Fitting a nanobody to the helical surface of ClpS

A surface that mixes charged and oily side chains poses a double problem: a binder must cover the nonpolar atoms without stranding a charge away from water or a partner. On the target, the ATP-dependent Clp protease adapter protein ClpS, the helices of the binding site place methionines and a valine beside acidic and basic residues.

The target sequence is: MPDSHGTNSGTDSGLKTDYEQKVETPRMYRVLLHNDHYTTMDFVVEVLMKIFHMPAAQATQVMLDVHKKGMGICGVYSLDIAATKVSQVHEMAQNRQFPLKCSYEEA

The starting binder is a nanobody of 113 residues: DVQLVESGGGLVQPGGSLRLSCAASESIFSDSIMAWYRQGPGEQRELVAVILADGDAFYADSVKGRFTISRDNAKNMVYLLMSNLRPEDTAVYYCNRLFGEPWGQGTQVTVSS

This is the structural model for those sequences.
Amino acid sequence: MPDSHGTNSGTDSGLKTDYEQKVETPRMYRVLLHNDHYTTMDFVVEVLMKIFHMPAAQATQVMLDVHKKGMGICGVYSLDIAATKVSQVHEMAQNRQFPLKCSYEEA
Amino acid sequence: DVQLVESGGGLVQPGGSLRLSCAASESIFSDSIMAWYRQGPGEQRELVAVILADGDAFYADSVKGRFTISRDNAKNMVYLLMSNLRPEDTAVYYCNRLFGEPWGQGTQVTVSS
């Protein structure tokens, strides 16, 4: 059954069936980590490995991007998964008393 | 000023086991990610195993299922239990923080057929 596309548009009252719908790629969101002066480099790598499942080399490179560029991209996910990842990062950071900020934005 | 001393290497036959130890001079490792690396003859140093501050461990594919990294933060020790050793595991093994310097002298592991 294809995804709904414009089924509720005001000009197409006869096209409420699944046949008229096209399969759409879900909106995707990139998840970002933001630099601060207190969160340790080790902790950022731990977050990337545990929550984002990055291999150590990739996690280290993203951590360096956060440090050098002010932010790093952790991954691209659907909305529900991106929101869950952000919550997991903040919970992990709060438990270790780090101010690490994580956000998501439409990719 | 943290010094890392690796020990426990030696000559072992294929299929054998060795337990490497890494002693640190200070107790600052409880919050650090620790790792074992190895460097074979003529090769670049490669990451073998990683252990997070909470004890979660990660491994290179070449050693997964055969090697076990562990830590004892009270003793400032990191260990690498190597089982089912292969000639390809022949290398100098180094312990360090994941992105730390300096490097210790390492401990030689030789697996000869």

All structures and changes in binding described here are computational predictions, not observations. Residues are numbered sequentially along each chain, without an antibody numbering scheme, and belong to the binder unless assigned to the target. The binding loops are CDR1, CDR2 and CDR3. Each mutant is made from, and compared with, the best design so far, called the parent.

The first mutant, D54E, lengthens a CDR2 aspartate that forms a salt bridge with target K50. The predicted effect is a severe impairment. The mutant cannot be placed reliably on ClpS, so its contacts are unknown. Since the charge is unchanged, the reach of the side chain or its influence on loop shape probably matters.

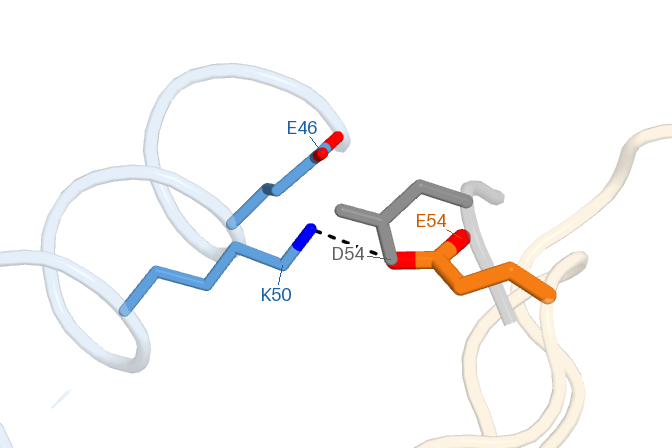
D54E is shown near target E46 and K50, with the old side chain gray, the new one orange and target residues blue. The close-ups each come from a single predicted structure, whose polar contacts are dashed; the description keeps to bonds found in a majority of the models.

I33K puts a lysine in CDR1, where isoleucine rests against target D42, V45 and E46 and makes a backbone hydrogen bond to D42. This mutant is predicted to perform far worse than the parent. No dependable complex emerges, which suggests that a positive charge near the acids cannot replace the isoleucine's nonpolar fit.

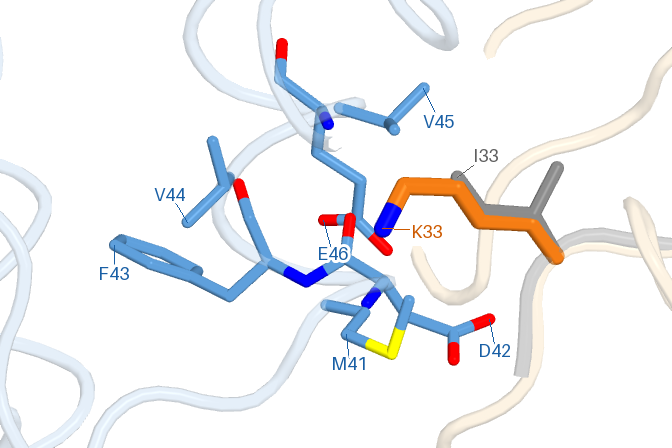
I33K is laid onto the parent's pose beside target D42, V45 and E46.

L98G removes a CDR3 side chain that lies against target A56. The prediction is sharply reduced binding, with no settled orientation. Glycine probably both gives up the contact and loosens the loop.

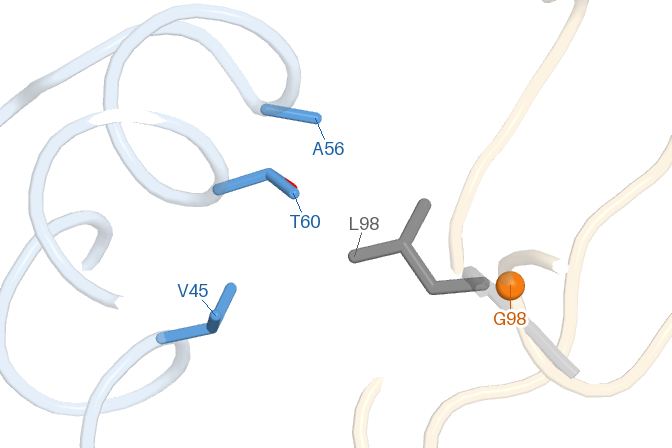
L98G is overlaid on the parent's pose near target V45, A56 and T60.

V50I adds a carbon to a CDR2 valine that only grazes target M49 and A56. With this change, the nanobody is expected to bind much worse. Its placement becomes uncertain, and the faint original contacts do not explain so large a loss.

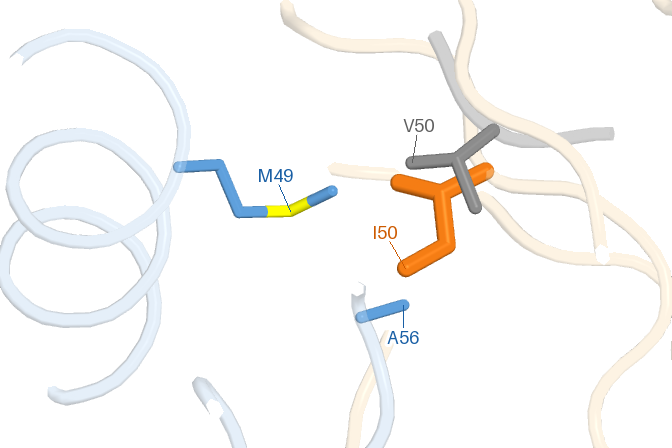
V50I is shown with target M49 and A56.

F99Y adds a hydroxyl to the CDR3 ring nestled against target M41, D42, V45 and M63. Predicted affinity comes out far behind the parent's. There is no trustworthy structure to inspect, but a longer, more polar side chain plausibly suits this mostly oily patch poorly.

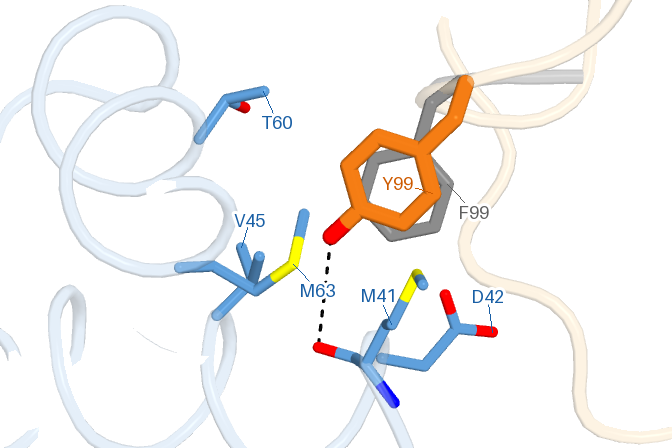
F99Y is shown among target M41, D42, V45, T60 and M63.

S32E replaces a CDR1 serine that brushes target D42. A large impairment is predicted, and the binding geometry is unresolved. Repulsion between the new glutamate and that aspartate is a likely cause.

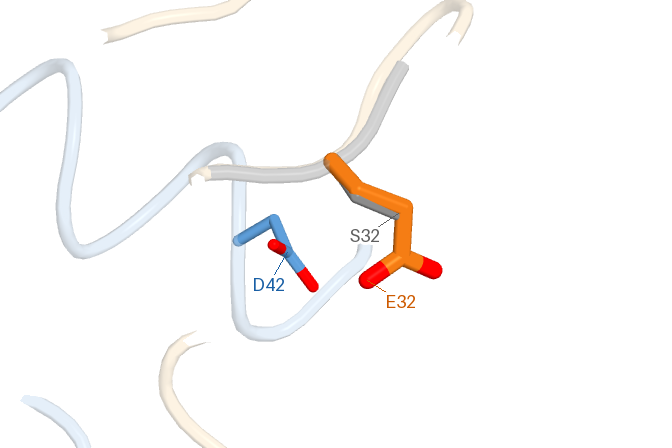
S32E is laid onto the parent's pose beside target D42.

D31G removes a CDR1 side chain in marginal contact with target D42 and R96. The modelled mutant performs worse than the parent. G31 still skims target D42 but no longer reaches target R96, while F99 gains contact with target T60. A lost attraction to the arginine, or a more flexible loop, may outweigh that gain.

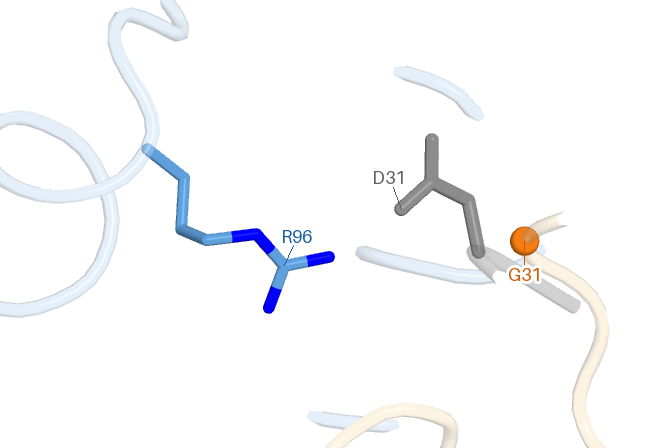
D31G is shown with target R96.

A53E alters a CDR2 alanine that makes a backbone hydrogen bond to target E46. The calculation calls for greatly weakened binding and yields no clear arrangement of the pair. Although target R96 is nearby, the glutamate may crowd and repel target E46.

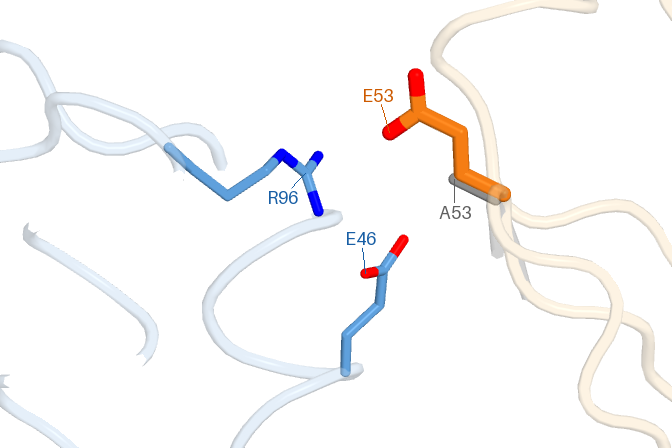
A53E is overlaid on the parent's pose near target E46 and R96.

I33H substitutes an imidazole for the isoleucine lying across target D42, V45 and E46. If this change is made, binding is expected to be much poorer. The new contacts cannot be assigned, but a flat, polar ring is presumably a poor substitute for a branched hydrocarbon.

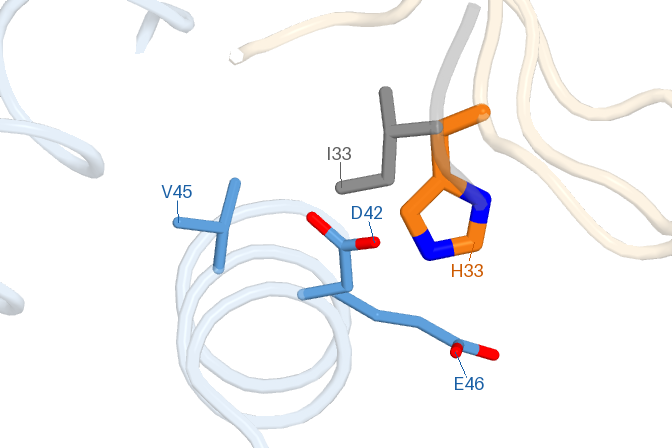
I33H is shown with target D42, V45 and E46.

D31F and F58W are made together, replacing the aspartate at the fringe of target D42 and R96 and enlarging a CDR2 ring that leans on target M49. Computed affinity falls far behind the parent's, with no credible docking arrangement. Either bulky residue could be responsible.

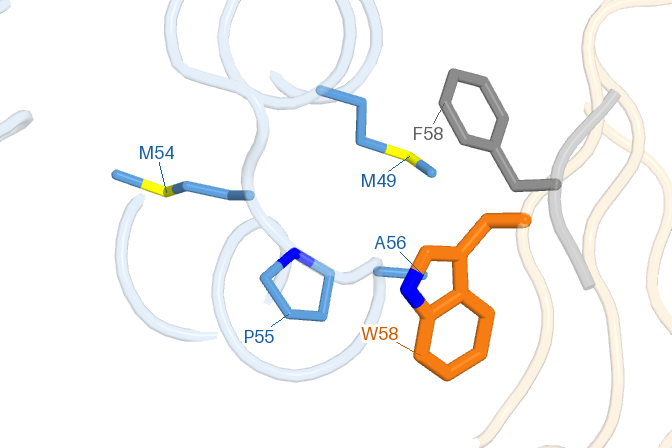
F58W is shown near target M49, M54, P55 and A56.

D31K with I33N reverses the charge near target D42 and R96 and puts an amide where isoleucine meets target D42, V45 and E46. The predicted result is a severe impairment, without a well-defined complex. Lost nonpolar contact at position 33 would agree with the earlier mutants, although D31K may contribute.

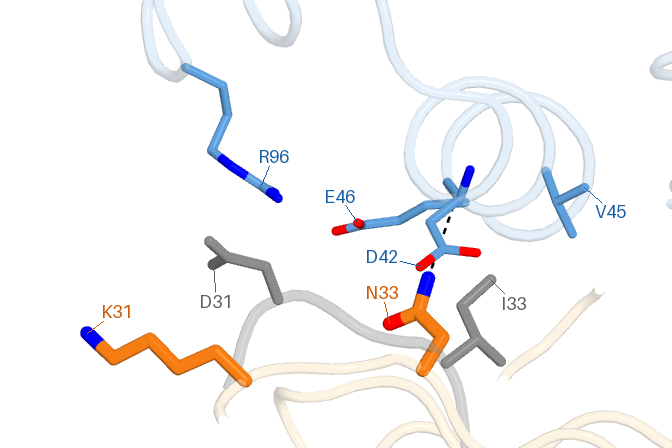
I33N and D31K are shown with target D42, V45, E46 and R96.

I33Y with R97N exchanges the same isoleucine for a large ring and removes the CDR3 arginine that forms a salt bridge with target D42. The pair is predicted to perform far worse than the parent, and its position on ClpS is indeterminate. Crowding and the loss of a charge partner are both plausible, and cannot be separated here.

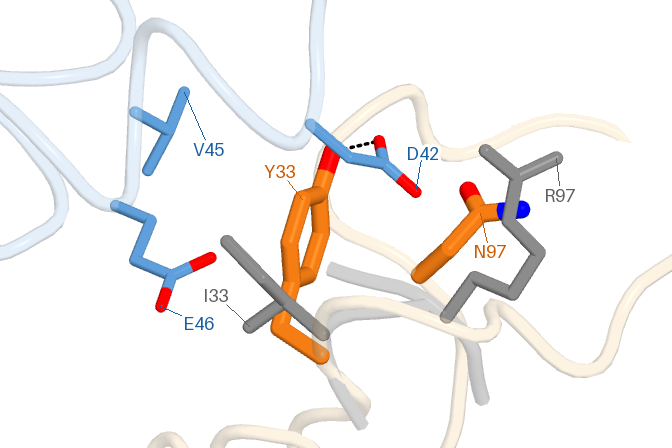
I33Y and R97N are shown with target D42, V45 and E46.

F58I trades the ring resting on target M49 for a smaller, branched side chain. The prediction is a steep drop in binding, with no reliable placement. Hydrophobicity alone seems insufficient, perhaps because methionine sits well against an aromatic face.

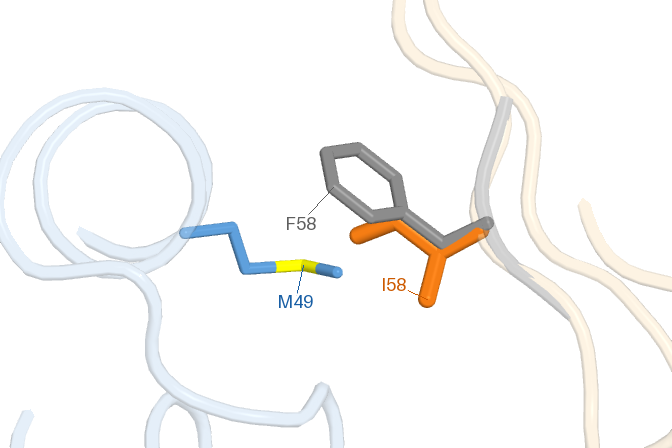
F58I is laid onto the parent's pose beside target M49.

F99I makes the same exchange in CDR3, where the ring contacts target M41, D42, V45 and M63. With this change, the nanobody is expected to bind better. I99 keeps its contacts with target M41, D42 and M63, though not V45 in this model. Taken with F99Y, this suggests that the patch prefers a compact nonpolar group. The mutant replaces the starting design as the parent.

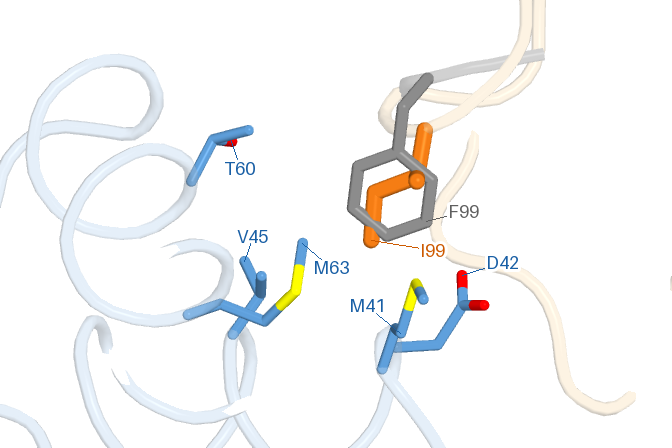
F99I is shown among target M41, D42, V45, T60 and M63.

A53S adds a hydroxyl to the alanine that has a backbone hydrogen bond to target E46. Predicted affinity comes out ahead of the parent's. S53 retains that bond and adds hydrogen bonds to target E46 and R96. Unlike glutamate, serine is small and neutral, which probably lets it engage both charges without crowding or repulsion. The parent now carries F99I and A53S.

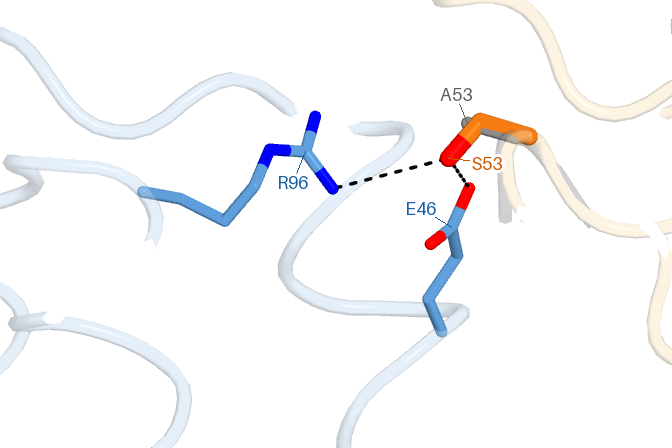
A53S is shown with target E46 and R96.

S32R with E101G replaces the serine that brushes target D42 and a CDR3 glutamate with no persistent target contact. An improvement is predicted. R32 forms a salt bridge with target D42, R97 loses its own bridge to that residue, and G101 makes no lasting contact. R32 may be the better-placed partner, consistent with the loss for S32E, but removing E101 could also help through charge or loop shape. Neither change can be credited alone, and both pass into the parent.

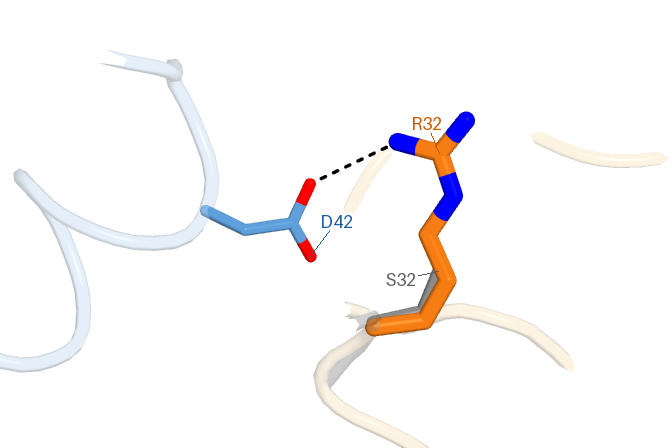
S32R is shown with target D42.

I33Q with S53V puts an amide in place of the isoleucine on target D42, V45 and E46, and a hydrocarbon in place of the serine bonded to target E46 and R96. This mutant is predicted to perform far worse than the parent, and no convincing complex results. Lost packing, lost hydrogen bonds or both may be responsible, and neither change is kept.

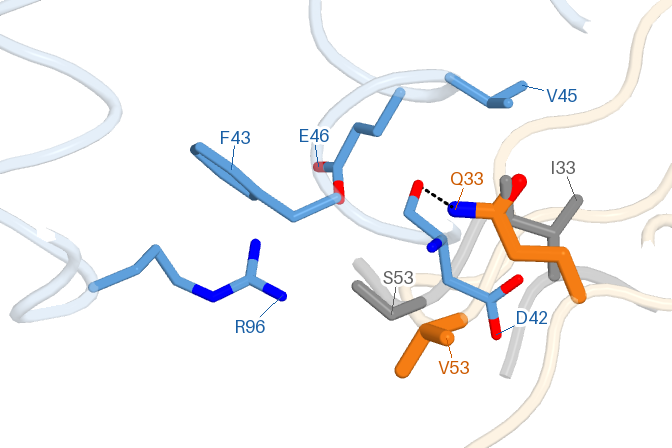
I33Q and S53V are shown with target D42, F43, V45, E46 and R96.

The best design carries S32R, A53S, F99I and E101G, and is predicted to bind far better than the starting nanobody. Its interface is modelled with confidence, and in this final model I99 also touches target V45.

Its sequence is: DVQLVESGGGLVQPGGSLRLSCAASESIFSDRIMAWYRQGPGEQRELVAVILSDGDAFYADSVKGRFTISRDNAKNMVYLLMSNLRPEDTAVYYCNRLIGGPWGQGTQVTVSS

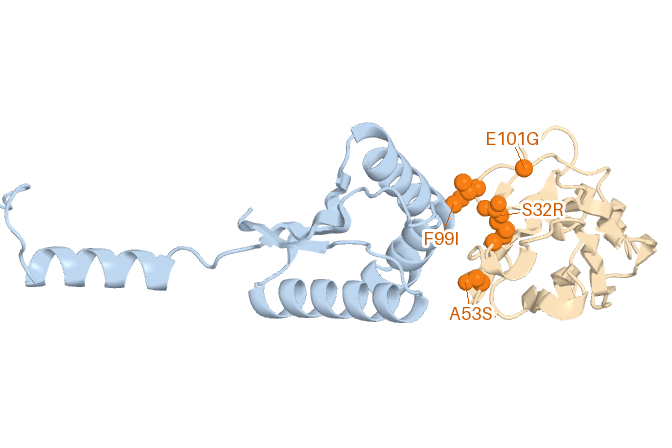
The final complex is shown with ClpS pale blue, the nanobody pale orange and the side chains that differ from the start as orange spheres.

The predictions favor a binder that meets ClpS with nonpolar side chains of particular shapes: isoleucine at 33 across target D42, V45 and E46, phenylalanine at 58 on target M49, leucine at 98 on target A56, and a compact isoleucine at 99 against target M41 and M63. Around these they favor complementary polar groups, with arginine at 32 for target D42, a small hydroxyl at 53 for target E46 and R96, and aspartate at 54 for target K50. L52 lies against target E46 and K50, and D56 also pairs with that lysine, although neither position is tested.

The predictions disfavor acids at 32 and 53, polar or charged replacements at 33, tyrosine at 99, and glycine at 31 or 98. They also warn against assuming that a conservative change is safe, since both D54E and V50I bring large predicted losses.